Researcher: The target is a FAS1-like dehydratase domain-containing protein from Alcaligenaceae: MSGLAKILAPYIGLESEINVACDRVEAGAVRRHAQAIMDEHSMYGAVEADSRYGGAVAPALFPSMMFRRPLGSVDPVQEHAQDPDYDGNVASGAAGLPPIEPLRDYATLNGGAEVELFRYVRHGEQVQLKSRYLDIRETNGRRGPMVIVVVESEYRTSEEELLLRIKRTYIRSRV

The starting minibinder is: MPIRIRITAEDQAEAIKRIKKALNDPVQRRRISEHLADMGRGPNDEGFLEFLALDIALKEAEH

Modelled complex:
């Protein structure tokens, strides 16, 4: 086991706090998201909603777009301008997880995703998120050593019904 | 029984190209820019565009 692998091992299996989205699923937010991804399906509209879902729904990955800064909270963009030490959470962290400090100088590349959609979220639902470092492993790439980081995020309603599970693979390089 | 879909980095990169091409249209550029701003992101935030691209790739894989 390399020295880097020993330093990374404590991060494997770390879980975030449960983060509750500051807004419920709102028709306007759904419309703006759907139009941003160029998906005009009628099931996202309240009037013509498909009854199979019990009401209007949102695009499959809409829950992942719900975790925004609440009104009145500290604005990291403004704080970054006022705080020379602000840098870590944007560069390496995943939704609510601590950044992996030994990797703070590594680049991050997309390694793909595995998505499990249990059901579409409905308008009016409240969503919560919990994430974990599912795996962190060192490997050798063509340009030198790399670290593969797999983050699992689970999106549930406030009643704890599972909506969506996403496993994202990140490739960290340039050690 | 969940719908299970694997989205490769190549699939996501292709979706990102579609989003970037869509930014040539002023209406779509405004939609994407407003959505990014709502998330606290700048208009050229590559990480957020990758995030949107997952949704596009998933939608296409459902066919």
């Amino acid at each position: 086991m390399s020295g880097l692998a020993k330093i990374l091992a404590p991060y494997i299996g770390l879980e975030s706090e449960i983060n509750v989205a500051c807004d419920r699923v709102e028709a306007g937010a759904v419309r703006r998201h759907a139009q941003a991804i160029m998906d005009e399906h009628s099931m996202y509209g309240a009037v013509e909603a498909d009854s199979r879902y019990g009401g209007a729904v949102a695009p499959a990955l809409f829950p992942s777009m719900m975790f925004r800064r609440p009104l009145g909270s500290v604005d990291p963009v403004q704080e970054h301008a006022q705080d020379p030490d602000y840098d870590g959470n944007v560069a390496s962290g995943a939704a609510g997880l601590p950044p992996i400090e030994p990797l703070r100088d590594y680049a991050t590349l997309n390694g793909g995703a595995e998505v499990e959609l249990f059901r579409y979220v409905r308008h009016g639902e409240q969503v919560q998120l919990k994430s974990r470092y599912l795996d962190i492993r060192e490997t050798n790439g063509r340009r030198g050593p790399m670290v593969i980081v797999v983050v699992e995020s689970e999106y549930r309603t406030s009643e704890e019904e599972l909506l969506l599970r996403i496993k994202r693979t990140y490739i960290r390089s340039r050690v | 029984m969940p719908i299970r879909i694997r989205i490769t980095a190549e699939d996501q990169a292709e979706a990102i190209k579609r989003i970037k091409k869509a930014l040539n249209d002023p209406v779509q550029r405004r939609r994407i820019s407003e959505h990014l701003a709502d998330m606290g992101r700048g208009p050229n935030d590559e990480g957020f565009l990758e995030f949107l691209a997952l949704d596009i790739a998933l939608k296409e894989a459902e066919h």

Modeller: All structures and outcomes here come from comparing computed predictions, not from measurements.

Researcher: Round 1 is I56V, in the binder's third helix, where Ile56 rests against target Ile37. Is that a gain or a loss for binding?

Modeller: Seemingly neither; the prediction is a wash. Valine still reaches target Ile37, so a slightly smaller hydrophobic residue appears sufficient. The starting design remains the current lead.

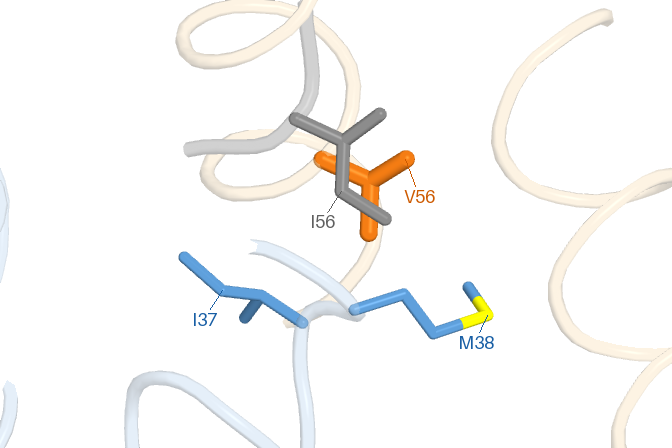
I56V beside target Ile37 and Met38, with the old side chain gray, the new one orange and target residues blue. Here and below, any dashes link polar atoms that lie close in one sampled model; the description keeps to bonds found in a majority of the models.

Researcher: In the same helix, Phe51 contacts target Ser64, Met65 and Arg168. Should F51T be considered a gain-of-binding mutation?

Modeller: No, predicted binding is about level, so it is not kept. Threonine retains only the contact with target Met65, while binder Asp55 gains a hydrogen bond to the backbone of target Leu61, perhaps compensating.

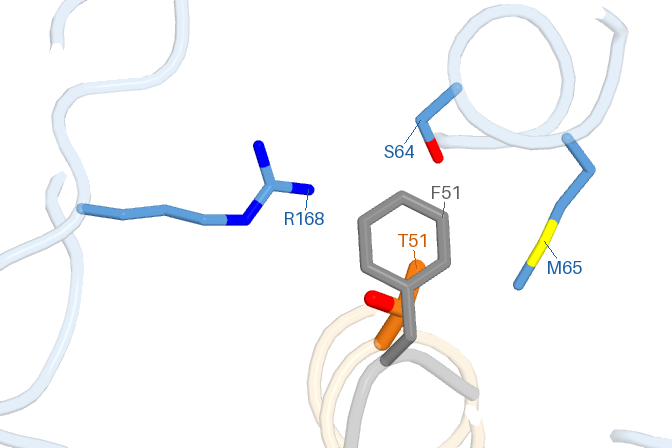
F51T with target Ser64, Met65 and Arg168.

Researcher: I need a binder at least as good as the current lead. Does E62Y, replacing a third-helix glutamate hydrogen-bonded to target Tyr120, clear that bar?

Modeller: Yes, it is predicted to match the lead, without replacing it. Tyrosine only grazes target Tyr120, suggesting that the hydrogen bond contributes little.

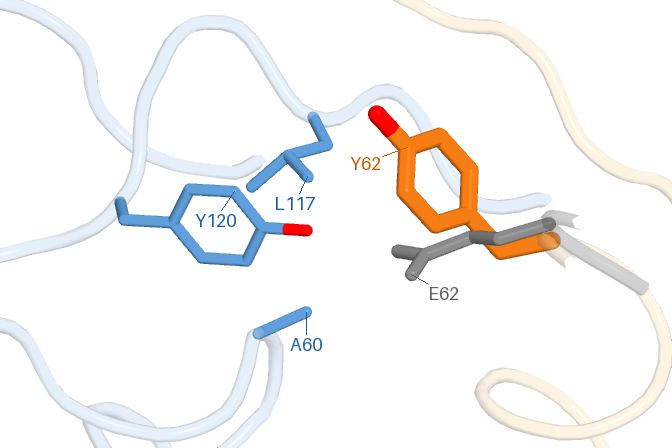
E62Y with target Ala60, Leu117 and Tyr120.

Researcher: Ile3, in the binder's strand, lies against target Leu117 and shares a backbone hydrogen bond with it. Does I3V help or hurt?

Modeller: Apparently neither, as modelled, so isoleucine stays. Valine loses the packing but keeps the backbone bond, which probably matters more.

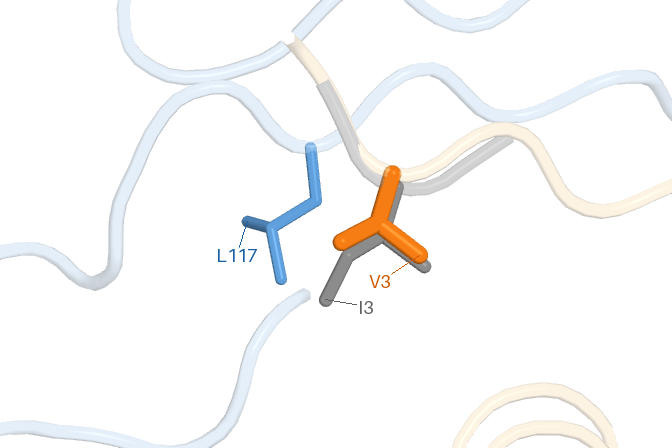
I3V with target Leu117.

Researcher: Arg31, in the binder's second helix, leans on target Gln35. Does R31N count as gaining binding?

Modeller: Yes, the predicted gain is large, and this becomes the current lead. Asparagine still touches target Gln35, but its neighbours rearrange. Binder Gln28 now meets target Met38, and binder Glu34 and Asp38 meet target Arg32. Binder Asp38 and Met39 leave target Arg68, giving up a salt bridge from the aspartate. Removing a long, positive side chain may let the helix settle nearer the positive target Arg32.

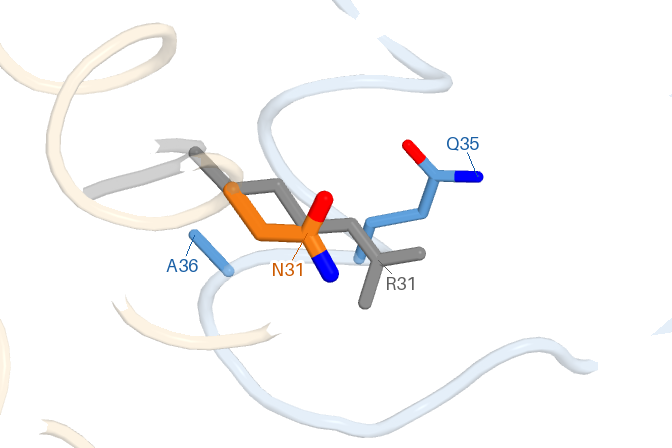
R31N with target Gln35 and Ala36.

Researcher: Met1, in the binder's opening loop, has no lasting target contact. Is M1P at least as good as the current lead?

Modeller: Yes, it is a predicted tie and is not adopted. Proline does not engage the target either, which probably explains why.

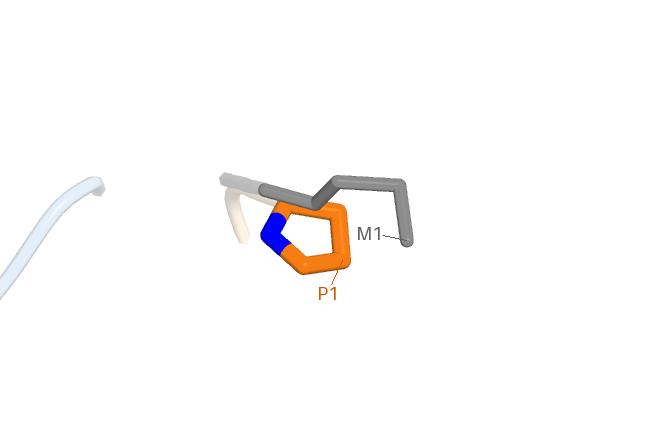
M1P, with no target residue near enough to show.

Researcher: His35, in the binder's second helix, sits against target Arg32, His33, Ala36 and Met65. Is H35R a gain or a loss?

Modeller: Seemingly a clear gain in predicted binding, so it joins R31N in the current lead. Arginine keeps those neighbours, reaches target Phe62, and hydrogen-bonds to target His33 and the backbone of Met65. Its length and hydrogen-bond donors plausibly let it bridge the target's helix and loop. Elsewhere, binder Gln12 shifts its hydrogen bond from target Asn110 to the Gly112 backbone.

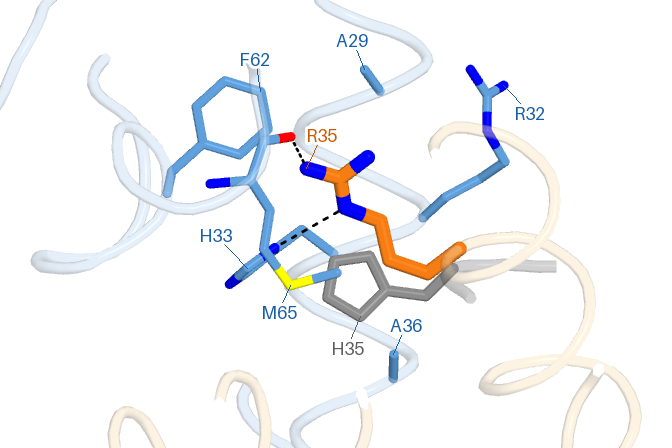
H35R with target Ala29, Arg32, His33, Ala36, Phe62 and Met65.

Researcher: Binder Phe51 now touches target Val90, Ala91 and Ala94 as well as Ser64, Met65 and Arg168. Is F51E a gain-of-binding mutation?

Modeller: No, the computed effect is neutral, and phenylalanine stays. Glutamate still contacts target Ser64 and Met65, hydrogen-bonds to Ser64 and Ser92, and forms a salt bridge with Arg168. These may offset the lost hydrophobic contacts, though the threonine result already suggests that the ring is dispensable.

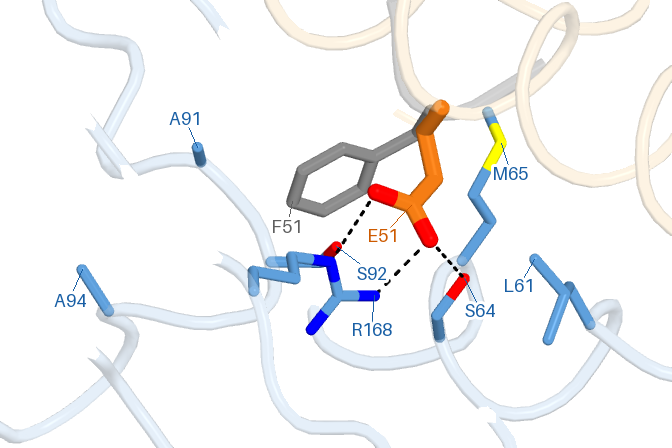
F51E with target Ser64, Met65, Ala91, Ser92, Ala94 and Arg168.

Researcher: Met39, in the binder's second helix, touches target Met65. Does M39H measure up to the current lead?

Modeller: Yes, it draws level in the predictions but is not kept. Histidine holds that contact and adds a hydrogen bond to the same residue's backbone. Binder Arg35 loses its own packing there, so the changes may cancel.

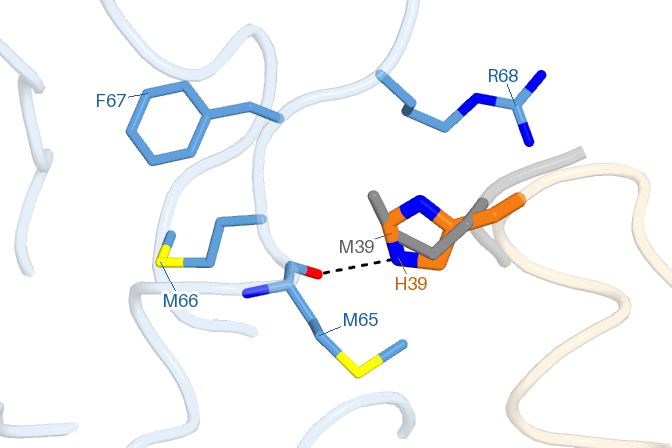
M39H with target Met65, Met66, Phe67 and Arg68.

Researcher: Lys21, in the binder's first helix, makes no stable contact with the target. Which way does K21E move binding?

Modeller: Seemingly neither way, by prediction, so lysine remains. Glutamate also stays clear of the target, which presumably feels little of the charge reversal.

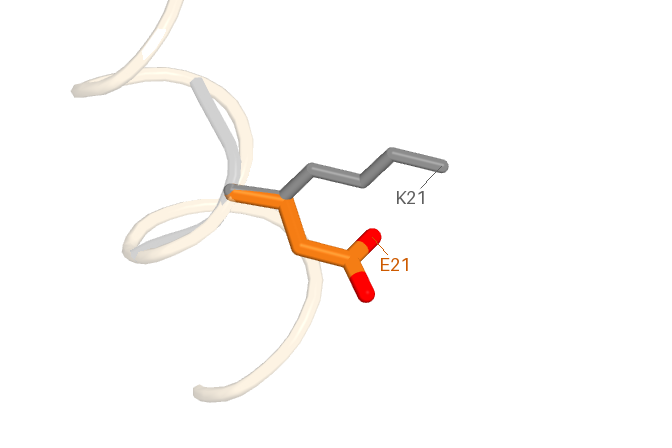
K21E, with no target residue close enough to draw.

Researcher: Leu54, in the binder's third helix, lies against target Leu61 and Ala113. Should I consider L54I a gain?

Modeller: No, it is predicted to lose binding and is dropped. Isoleucine keeps target Leu61 but loses Ala113. Branching nearer the backbone probably spoils the reach toward the target's strand.

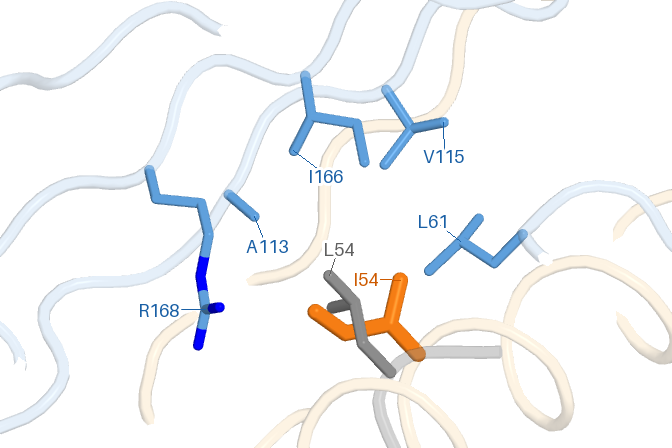
L54I with target Leu61, Ala113, Val115, Ile166 and Arg168.

Researcher: Ile32, in the binder's second helix, covers target Ala36. Does I32S clear the bar set by the current lead?

Modeller: No, predicted binding falls far short, so isoleucine stays. Serine has no persistent target contact, and contacts shift as far away as binder Pro2 and Gln12. A small polar residue likely cannot replace the hydrophobic bulk that seats this helix.

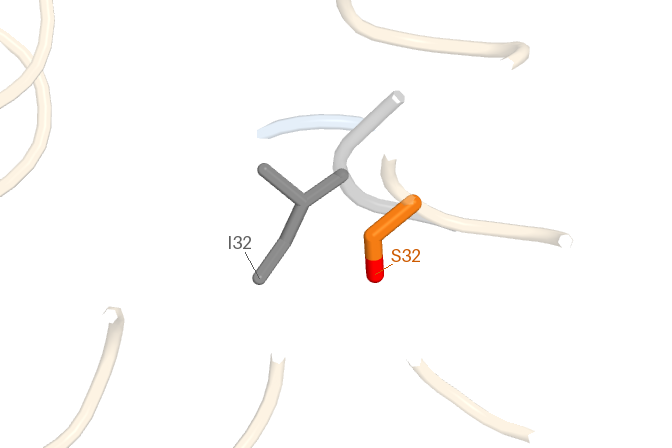
I32S, with the old binder overlaid on the new pose and no target residue near enough to show.

Researcher: Glu10, in the binder's first helix, has no regular partner on the target. Is E10Q a gain or a loss?

Modeller: A predicted wash, leaving the current lead unchanged. Glutamine finds no partner either, so this charge appears unimportant to the interface.

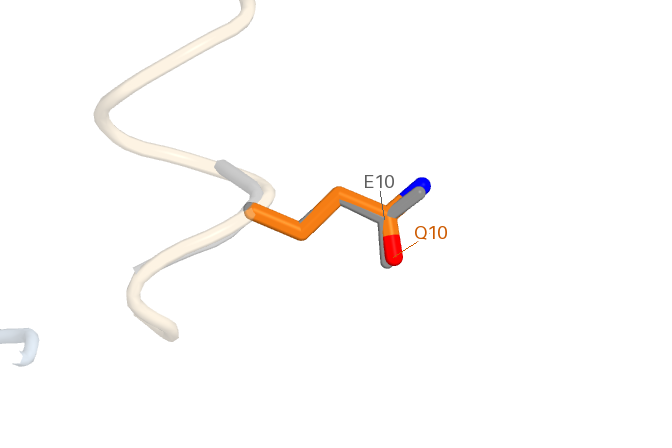
E10Q, with no target residue within drawing distance.

Researcher: Leu52, in the binder's third helix, nestles against target Ala36, Ile37 and Met65. Does L52I gain binding?

Modeller: No, modelled binding weakens, and leucine stays. Isoleucine touches the same residues, so the local contacts do not explain the loss. Binder Pro2 and Gln12 lose some contacts, which might reflect a small shift in pose.

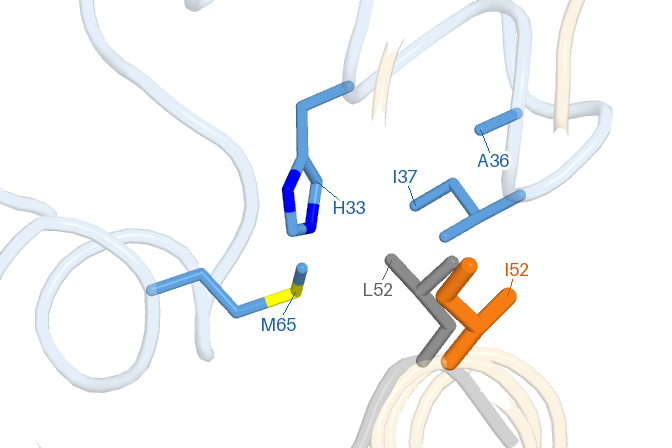
L52I with target His33, Ala36, Ile37 and Met65.

Researcher: Round 15 revisits M1P, with binder Met1 still free of the target. Does it hold up against the current lead, which now carries H35R?

Modeller: Yes, predicted binding matches again, and the mutation is set aside. Proline remains disengaged, consistent with this terminus contributing little.

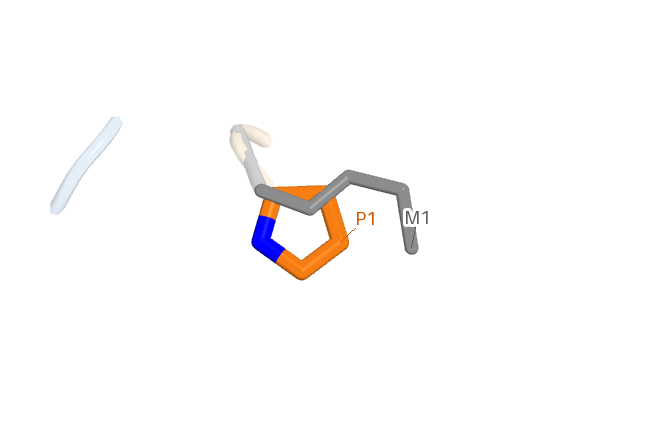
M1P in round 15, with no target residue close enough to appear.

Researcher: Arg6, in the binder's strand, only brushes target Ala113 and Glu114. Does R6M help or hurt?

Modeller: Seemingly neither, in the predictions, so arginine stays. Methionine settles against target Glu114, and binder Arg4 gains a salt bridge to that glutamate. Added contacts need not bring a better result.

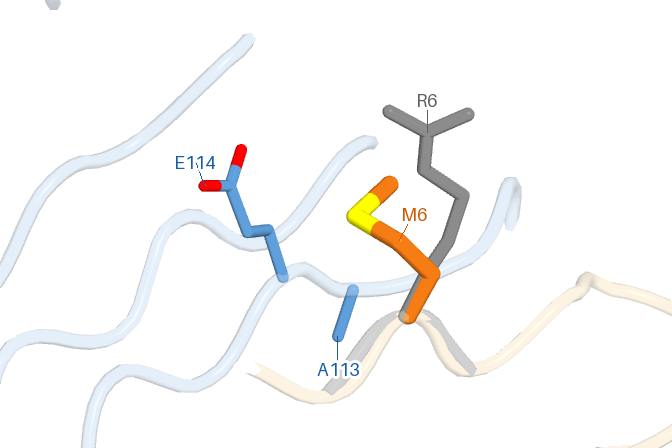
R6M with target Ala113 and Glu114.

Researcher: Binder Ile56 still rests against target Ile37. Should I56S be considered a gain-of-binding mutation?

Modeller: No, it is expected to lose binding and is rejected. Serine hardly reaches target Ile37, and binder Phe51 loses target Val90 and Ala91. Since valine is tolerated in the starting design, this position probably needs hydrophobic contact more than isoleucine specifically.

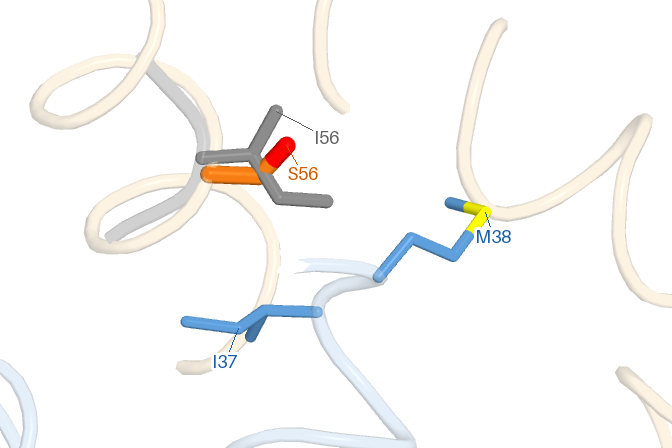
I56S with target Ile37 and Met38.

Researcher: Which design is best overall?

Modeller: The one carrying R31N and H35R, with a confidently modelled interface and far better predicted binding than the start: MPIRIRITAEDQAEAIKRIKKALNDPVQRRNISERLADMGRGPNDEGFLEFLALDIALKEAEH

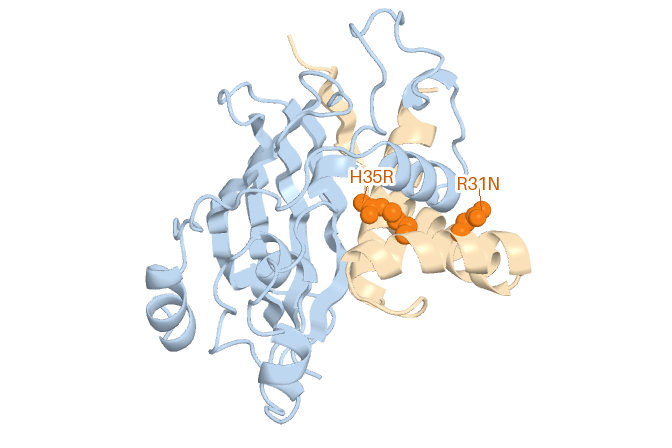
The final complex, with the target pale blue, the binder pale orange, and binder Asn31 and Arg35 as orange spheres.

Researcher: What does this target want from a binder?

Modeller: The predictions favor a paired strand beside closely fitted helices. Binder Ile3, Ile5 and Ile7 make backbone hydrogen bonds with target Leu117, Val115 and Ala113. In the binder's second helix, the short, neutral asparagine is preferred over arginine at 31, beside target Gln35, while a long arginine at 35 links target His33 to the Met65 backbone.

They also favor hydrophobic side chains over target Ala36, Ile37, Leu61 and Ala113: isoleucine at binder position 32, leucines at 52 and 54, and isoleucine or valine at 56. Avoid serine at 56 and especially 32, and avoid swapping either leucine for isoleucine. Binder position 51 tolerates polar replacements despite its broad contacts, and the mutations away from the interface, at 1, 10 and 21, bring no predicted benefit.